User: The target is a HotDog ACOT-type domain-containing protein from Bifidobacterium.

Target sequence: MTESIYKVHIGDFFVEPRMLNHLRITHGGAMIRECDSALGLLAEKYVNGRVLTVSIRDFSFKQRTHVGDRIDFEVTMIATSTHTMTFYVNVLMLGFGRQPVTVGEGVFVFIAVDENFNPSPVPALEVHSSDQEKFIRAVRKRYGLSLDDVAAA

Starting minibinder: DEELRAAAREVLREQYEASVERPGFLASLTPEEQQAVLLLIEALAPDSDSSPEEVRELAERVRRAFERALQ

Folding the sequences together gives this model.
């Protein structure tokens, strides 16, 4: 039974001094590093096997973050193929008693492989609700991805 | 050619190890370089009909991308 990956939270951490650039603002590369690491674990769990990141597209930051800011990655699987998984990431900054604020977003693609780096099977994306379907369609349209086969089952 | 395919798999092993040591490393590759990695994995699959020439070219593109990015 495959669990739905729809707005799952996979990275809850505070920005650390080592993540700063020379302007004392969080380095974009440090955020990508944290996201890729957390997503890799999620993807490995989803396929119960080895994965490899094969695309990081349009990872962008809309607001600066600073040491002590609380960051969370909200992830949705928006597509699968026979051997690949595509995730949309919404990078959130969390505040005490306030609505989370989007500070960045991007798309990551992973491929499942075996120990010889041959492609391995990926469980097909399952869409369980109309909210999930609408969200996936909106994101796919924004990133120029196919809208085919988004409907549930 | 088994020797060619074995060498290409070593390129992928190096990428995998680099990605484990430096999560997010792939973002330092261009979109074309990222695509070459995916195409190489597909070309090495047992049921692939990719020619030895295609595998060699993809492996070289991936190898050069790693060398540039890892400096």
């Amino acid at each position: 039974m495959t669990e739905s990956i729809y707005k799952v939270h996979i990275g809850d951490f505070f920005v650390e001094p080592r993540m700063l650039n020379h302007l004392r603002i969080t380095h974009g590369g440090a955020m990508i590093r944290e996201c890729d690491s957390a997503l890799g674990l999620l993807a490995e769990k989803y396929v119960n096997g080895r994965v490899l990141t094969v695309s990081i597209r349009d990872f962008s930051f809309k607001q600066r973050t600073h040491v002590g800011d609380r960051i969370d990655f909200e992830v949705t699987m928006i597509a699968t193929s026979t051997h690949t998984m595509t995730f949309y990431v919404n990078v959130l900054m969390l505040g005490f008693g306030r609505q989370p604020v989007t500070v960045g977003e991007g798309v990551f693609v992973f491929i499942a492989v075996d120990e010889n780096f041959n492609p391995s099977p990926v469980p097909a994306l399952e869409v369980h609700s109309s909210d999930q379907e609408k969200f996936i369609r909106a994101v796919r349209k924004r990133y120029g991805l196919s809208l085919d086969d988004v409907a549930a089952a | 050619d088994e020797e060619l395919r074995a060498a290409a798999r070593e390129v992928l092993r190096e990428q995998y190890e680099a990605s484990v040591e430096r999560p997010g490393f792939l973002a330092s590759l261009t979109p074309e370089e990222q695509q070459a990695v995916l195409l190489l994995i597909e070309a090495l699959a047992p049921d692939s009909d990719s020619s030895p020439e295609e595998v060699r070219e993809l492996a070289e593109r991936v190898r050069r991308a790693f060398e540039r990015a890892l400096q």

Model: All structures and binding outcomes discussed here are computed, not measured.

User: Round 1 makes the binder substitutions E10->Q + E21->V + Q35->R + D49->P. What happens?

Model: The variant comes out behind the starting design in the prediction. None of the original residues makes steady contact with the target, and the variant has no reliable modelled placement, so contacts do not explain the loss.

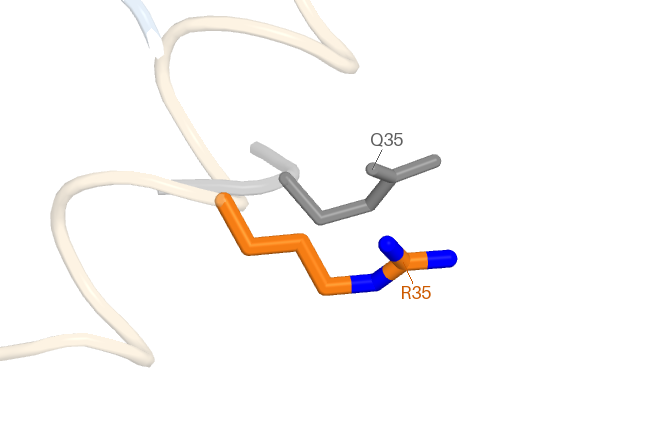
Q35->R is shown with no target residue near enough to draw; close-ups colour old side chains gray, new ones orange and target residues blue. These views use one predicted model apiece and draw its polar contacts as dashes; only those that persist from model to model count as bonds in the text.

User: What about R9->Q + L26->H + I41->M?

Model: This set is predicted to be strongly deleterious. Binder R9 originally hydrogen-bonds to target N118 and the N116 backbone, while binder L26 lies against target T53 to I56 and binder I41 against target I111 and P119. The variant cannot be placed with confidence, but shortening the arginine or making the leucine site polar could be costly.

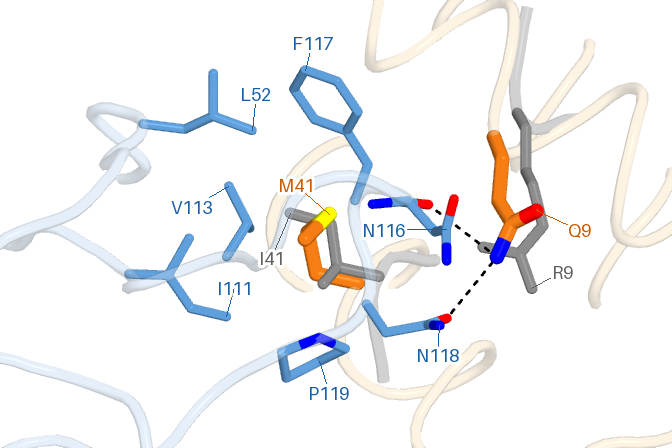
I41->M and R9->Q are shown with target residues including I111, N116, N118 and P119.

User: How does E14->R + Y16->Q + Q34->F fare?

Model: It is expected to be a much weaker binder. Binder Y16 rests against target R50, L52 and F117, binder Q34 hydrogen-bonds to the target's I56 backbone, and binder E14 has no steady contact. The set removes an aromatic ring at one site and a hydrogen-bonding amide at another, but with the new binding mode unresolved, neither can be singled out.

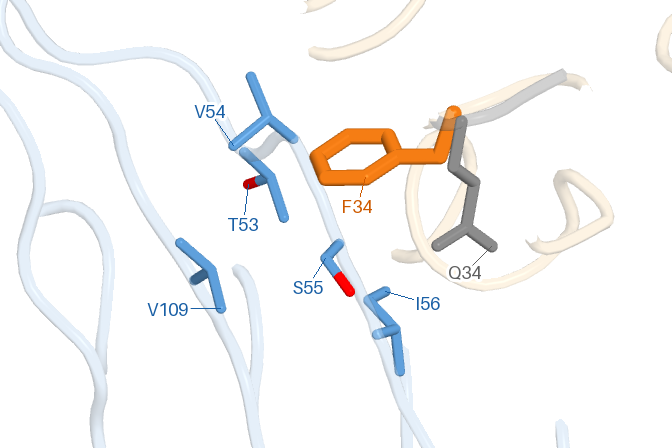
Q34->F is overlaid on the earlier pose beside target T53 to I56.

User: And Y16->F + I41->N + A45->T?

Model: The prediction puts it far behind the starting design. Binder I41 and A45 meet the nonpolar ring of target P119, which may suit the more polar replacements poorly. Binder Y16 also loses its hydroxyl, and the new contacts are uncertain.

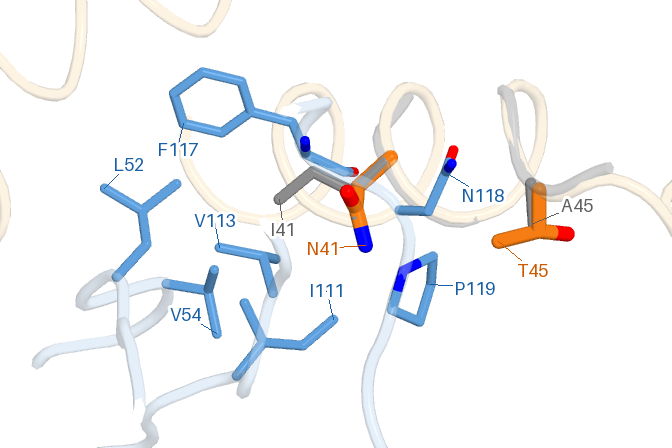
I41->N and A45->T are overlaid on the earlier pose near target I111, V113 and P119.

User: What does Q15->Y + P31->E + Q34->F do in round 5?

Model: It comes out far ahead in the prediction and becomes the best design so far. In the binder's first helix, Y15 trades glutamine's contact with target L52 for a hydrogen bond to the target's T53 backbone. In its second helix, F34 gives up the bond to target I56 and lies along target T53 to I56. Binder position 31 has no steady contact before or after.

Nearby, binder L26 exchanges target V54 and S55 for D36, binder I41 gains target L52, and binder G24 loses its backbone bond to target D36. The aromatic residues plausibly suit the target strand by engaging its backbone and covering its surface, though their effects are not separated.

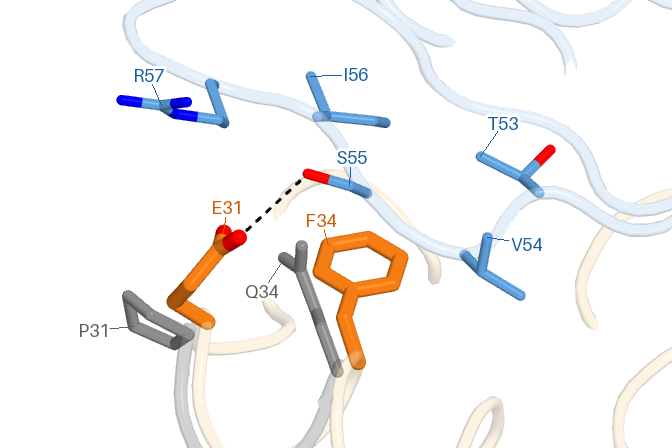
Q34->F and P31->E are shown with target T53 to R57.

User: From that design, what about R13->Y + L26->T + E31->M?

Model: A much weaker binder is expected. Binder R13 leans on target F117, and binder L26 on target D36, T53 and I56, while binder E31 has no steady partner. No dependable pose emerges, but the smaller threonine may fill leucine's space poorly.

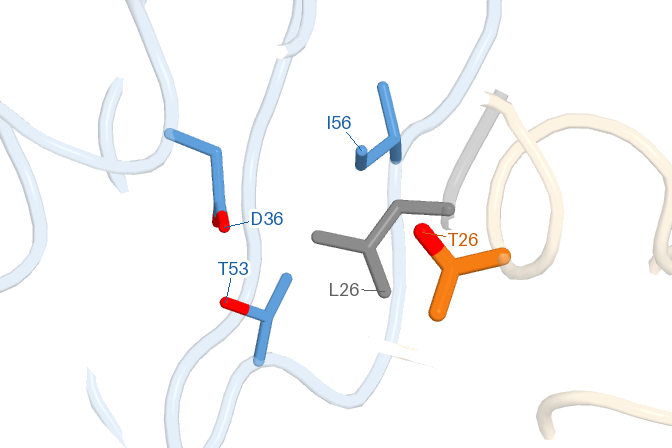
L26->T is shown with target D36, T53 and I56.

User: Round 7 is E14->R + Y16->Q + P23->E + I41->V. How does it compare?

Model: It is predicted to be beneficial and is carried forward as the best design so far. In the binder's loop, P23 only grazes target R33, whereas E23 meets target H22, A30 and R33, possibly helped by charge attraction to the arginine. Binder Q16 keeps target R50 and L52 but loses F117, and binder V41 keeps target I111, V113 and P119 but loses L52. Binder position 14 still has no steady contact, and binder A27 leaves target I32.

This design now holds every substitution from round 3, so their effect evidently depends on the surrounding sequence.

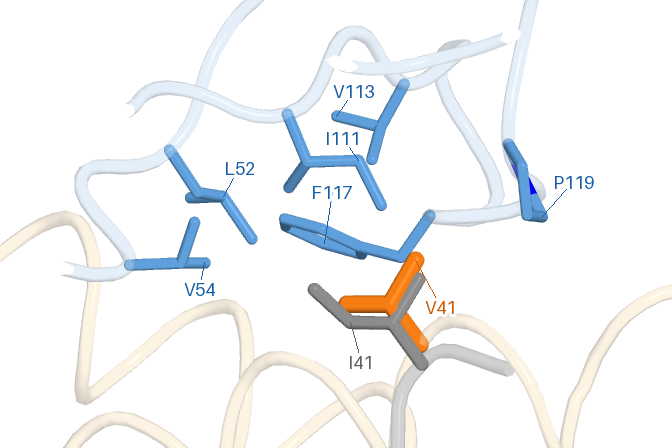
I41->V is shown with target residues including L52, I111, V113 and P119.

User: What follows from Q16->L + E23->F + L26->V + L38->M?

Model: The variant falls far behind in the prediction, with no clear binding mode. It removes the charge beside target R33 and the amide beside target R50, shortens binder L26, and alters binder L38, which touches target V54. Any of these could contribute.

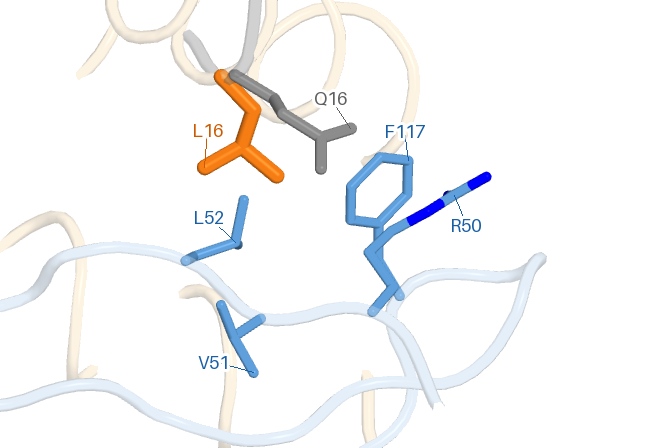
Q16->L is overlaid on the earlier pose near target R50, V51, L52 and F117.

User: And Y15->F + S19->D + E23->L + V37->I?

Model: These are predicted to be strongly deleterious, and the binder shifts. Lacking the hydroxyl, binder F15 loses the bond to target T53 and rests on target V54, as does binder I37. Binder L23 meets target I32, R33, D36 and I56, while binder D19 loses serine's faint contact with target D36, perhaps through repulsion.

Binder R9 moves from target N116 to F117 and N118, and binder L12 leaves target F117. The new packing apparently does not compensate for the lost arrangement.

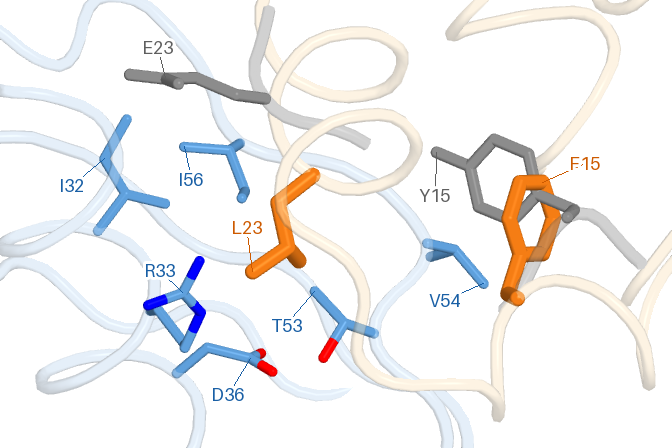
E23->L and Y15->F are shown near target R33, D36, T53 and V54, with the old binder laid onto the new pose.

User: What about Q16->L + S19->A + G24->Y?

Model: This is expected to bind much more weakly, and its placement is uncertain. Binder S19 and G24 only brush target D36 and G29, respectively. Tyrosine may crowd the loop where glycine fits, or leucine may suit target R50 less well than glutamine does.

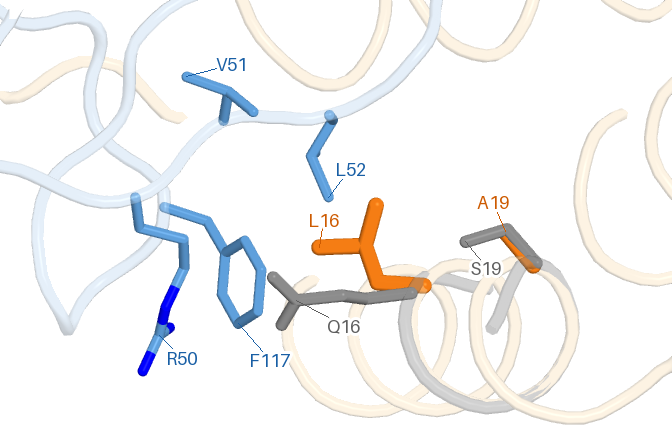
Q16->L and S19->A are overlaid on the earlier pose near target R50, L52 and F117.

User: How does R9->K + G24->A + F34->D do?

Model: It lands far behind in the prediction, without a trustworthy pose. Aspartate would put a charge where binder F34 covers the target strand around V54 and I56. Lysine may not reproduce binder R9's bond to the target's N116 backbone, and alanine may restrict the loop.

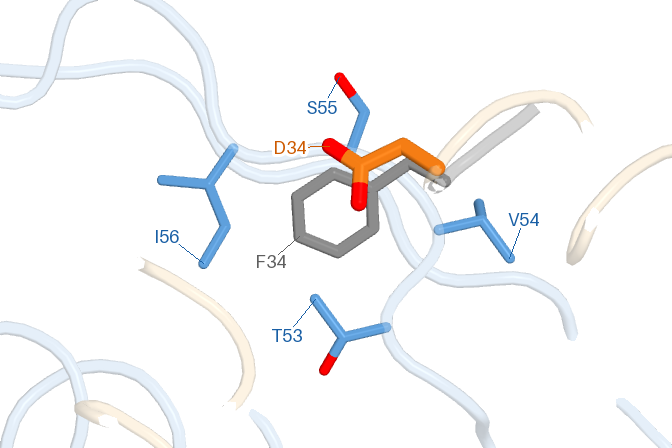
F34->D is overlaid on the earlier pose beside target T53 to I56.

User: And G24->A + V37->I + V41->R?

Model: The predicted effect is strongly deleterious. Binder G24 and V37 make only glancing contacts, but binder V41 sits against hydrophobic target I111, V113 and P119. A long, charged arginine is a plausible misfit there, although the new contacts are unresolved.

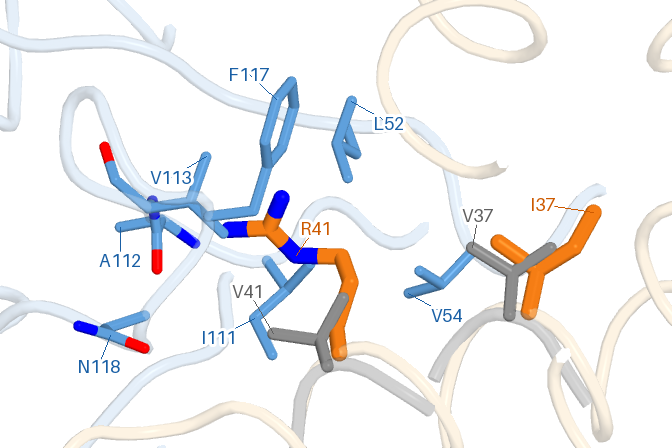
V41->R and V37->I are overlaid on the earlier pose near target V54, I111 and V113.

User: What does A8->V + E23->P + F34->Q + A45->G give?

Model: It is predicted to be about neutral, so the round 7 design stays. Binder Q34 hydrogen-bonds to target S55 and the I56 backbone, possibly making up for the lost ring. Binder P23 retains only target R33, binder G45 scarcely reaches target P119, and binder position 8 remains without steady contact.

Binder L44 gains target F117, while binder Q16, L26 and P46 lose target R50, T53 and N118, respectively. Neither E23 nor F34 appears essential to the binder in this combination.

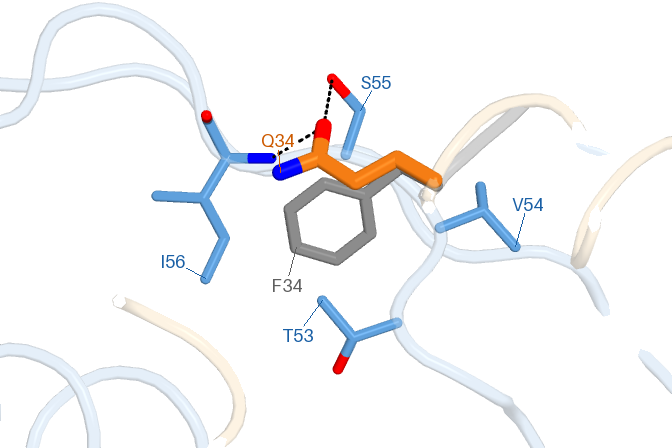
F34->Q is shown with target T53 to I56.

User: What about R22->Q + L38->K + V41->W + P46->V?

Model: Much weaker binding is expected, with no settled pose. Lysine brings charge to the contact with target V54, and tryptophan may overfill the site at target I111 and V113. The binder also loses P46, which meets target N118, and R22, which skims target R33.

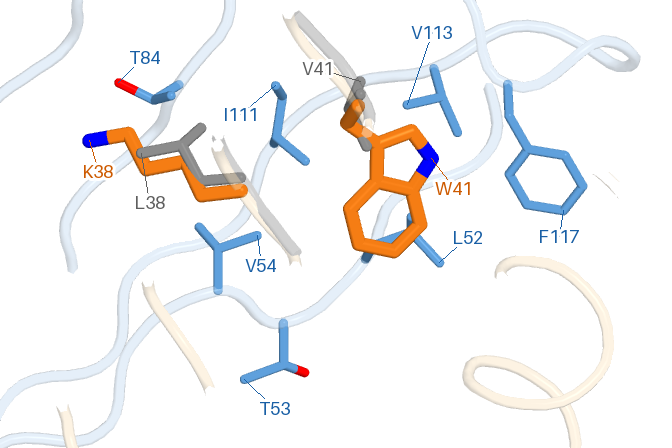
V41->W and L38->K are overlaid on the earlier pose near target V54, I111 and V113.

User: And L12->R + E21->R + R22->E + A45->V?

Model: This comes out far behind in the prediction and cannot be placed reliably. Binder L12's nonpolar contact with target F117 may tolerate charge poorly, and binder A45's contact with target P119 may leave little room for valine. The swapped charges lie near target R33 and could also matter.

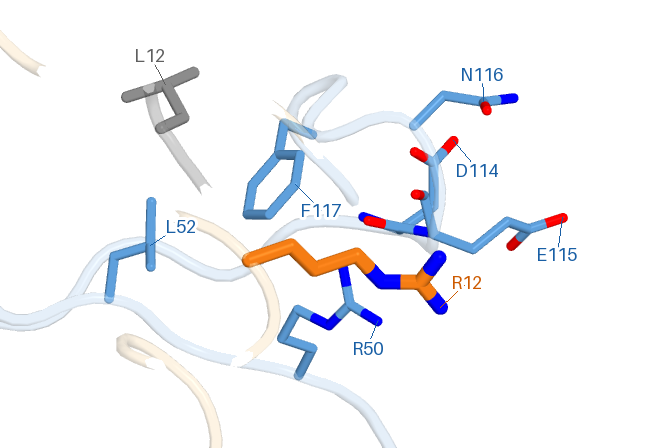
L12->R is overlaid on the earlier pose near target R50, L52 and F117.

User: How about Y15->R + L44->V + A45->S + P46->N?

Model: The combination is predicted to be strongly deleterious. It replaces the tyrosine that bonds to target T53 and remodels the binder's stretch beside target N118 and P119, removing a rigid proline. With no convincing pose, the cause remains open.

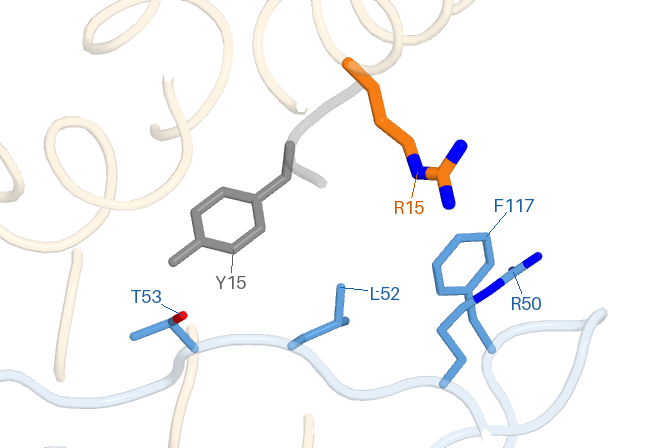
Y15->R is overlaid on the earlier pose near target R50, L52, T53 and F117.

User: What happens with L26->T + F34->R + L38->Y + P46->N?

Model: It is expected to be a far weaker binder. Binder T26 hydrogen-bonds to target D36 but loses target I56, and binder R34 keeps only target V54 and I56. Binder Y38 adds target I111, binder N46 hardly reaches target N118, and binder E23 loses target A30.

Binder Q16 and E31 gain hydrogen bonds to target R50 and S55, respectively. Such polar bonds compete with water and may not repay the lost hydrophobic packing.

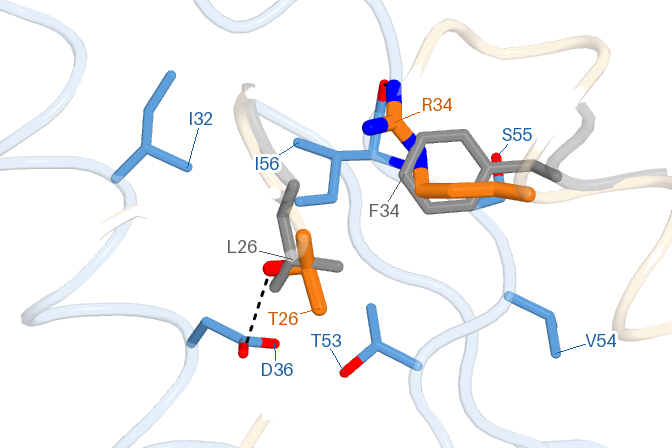
F34->R and L26->T are shown with target I32, D36 and T53 to I56.

User: Which design is best overall, and what does this target want?

Model: The round 7 design is best, far ahead of the start in the prediction and with a confidently modelled interface. It carries E14->R + Q15->Y + Y16->Q + P23->E + P31->E + Q34->F + I41->V.

Final sequence: DEELRAAAREVLRRYQEASVEREGFLASLTEEEFQAVLLLVEALAPDSDSSPEEVRELAERVRRAFERALQ

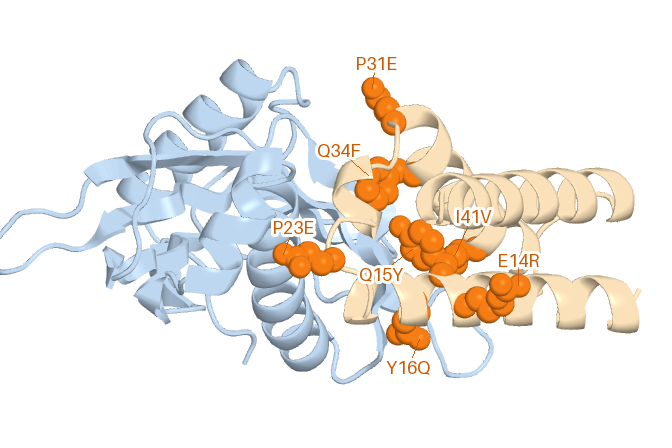
The final complex shows the target in pale blue, the binder in pale orange and side chains that differ from the start as orange spheres.

Because substitutions always come in groups, preferences at single positions are inferences. The predictions favor covering the target's T53 to I56 strand with a hydrogen-bonding tyrosine at binder position 15, leucines at 26 and 38, and either phenylalanine or a hydrogen-bonding glutamine at 34. They favor a compact hydrophobic residue at binder position 41 against target I111, V113 and P119.

Along the target's N116 to P119 loop, they favor keeping binder R9 for its hydrogen bond, L12 and R13 for packing, a small residue at 45 and proline at 46. Glutamine at binder position 16 suits target R50 and L52, and glutamate or proline at binder position 23 suits target R33.

They disfavor sets that put charge at binder positions 12, 15, 34, 38 or 41, add much bulk at 41, or replace the binder's G24 or L26, even when new hydrogen bonds appear.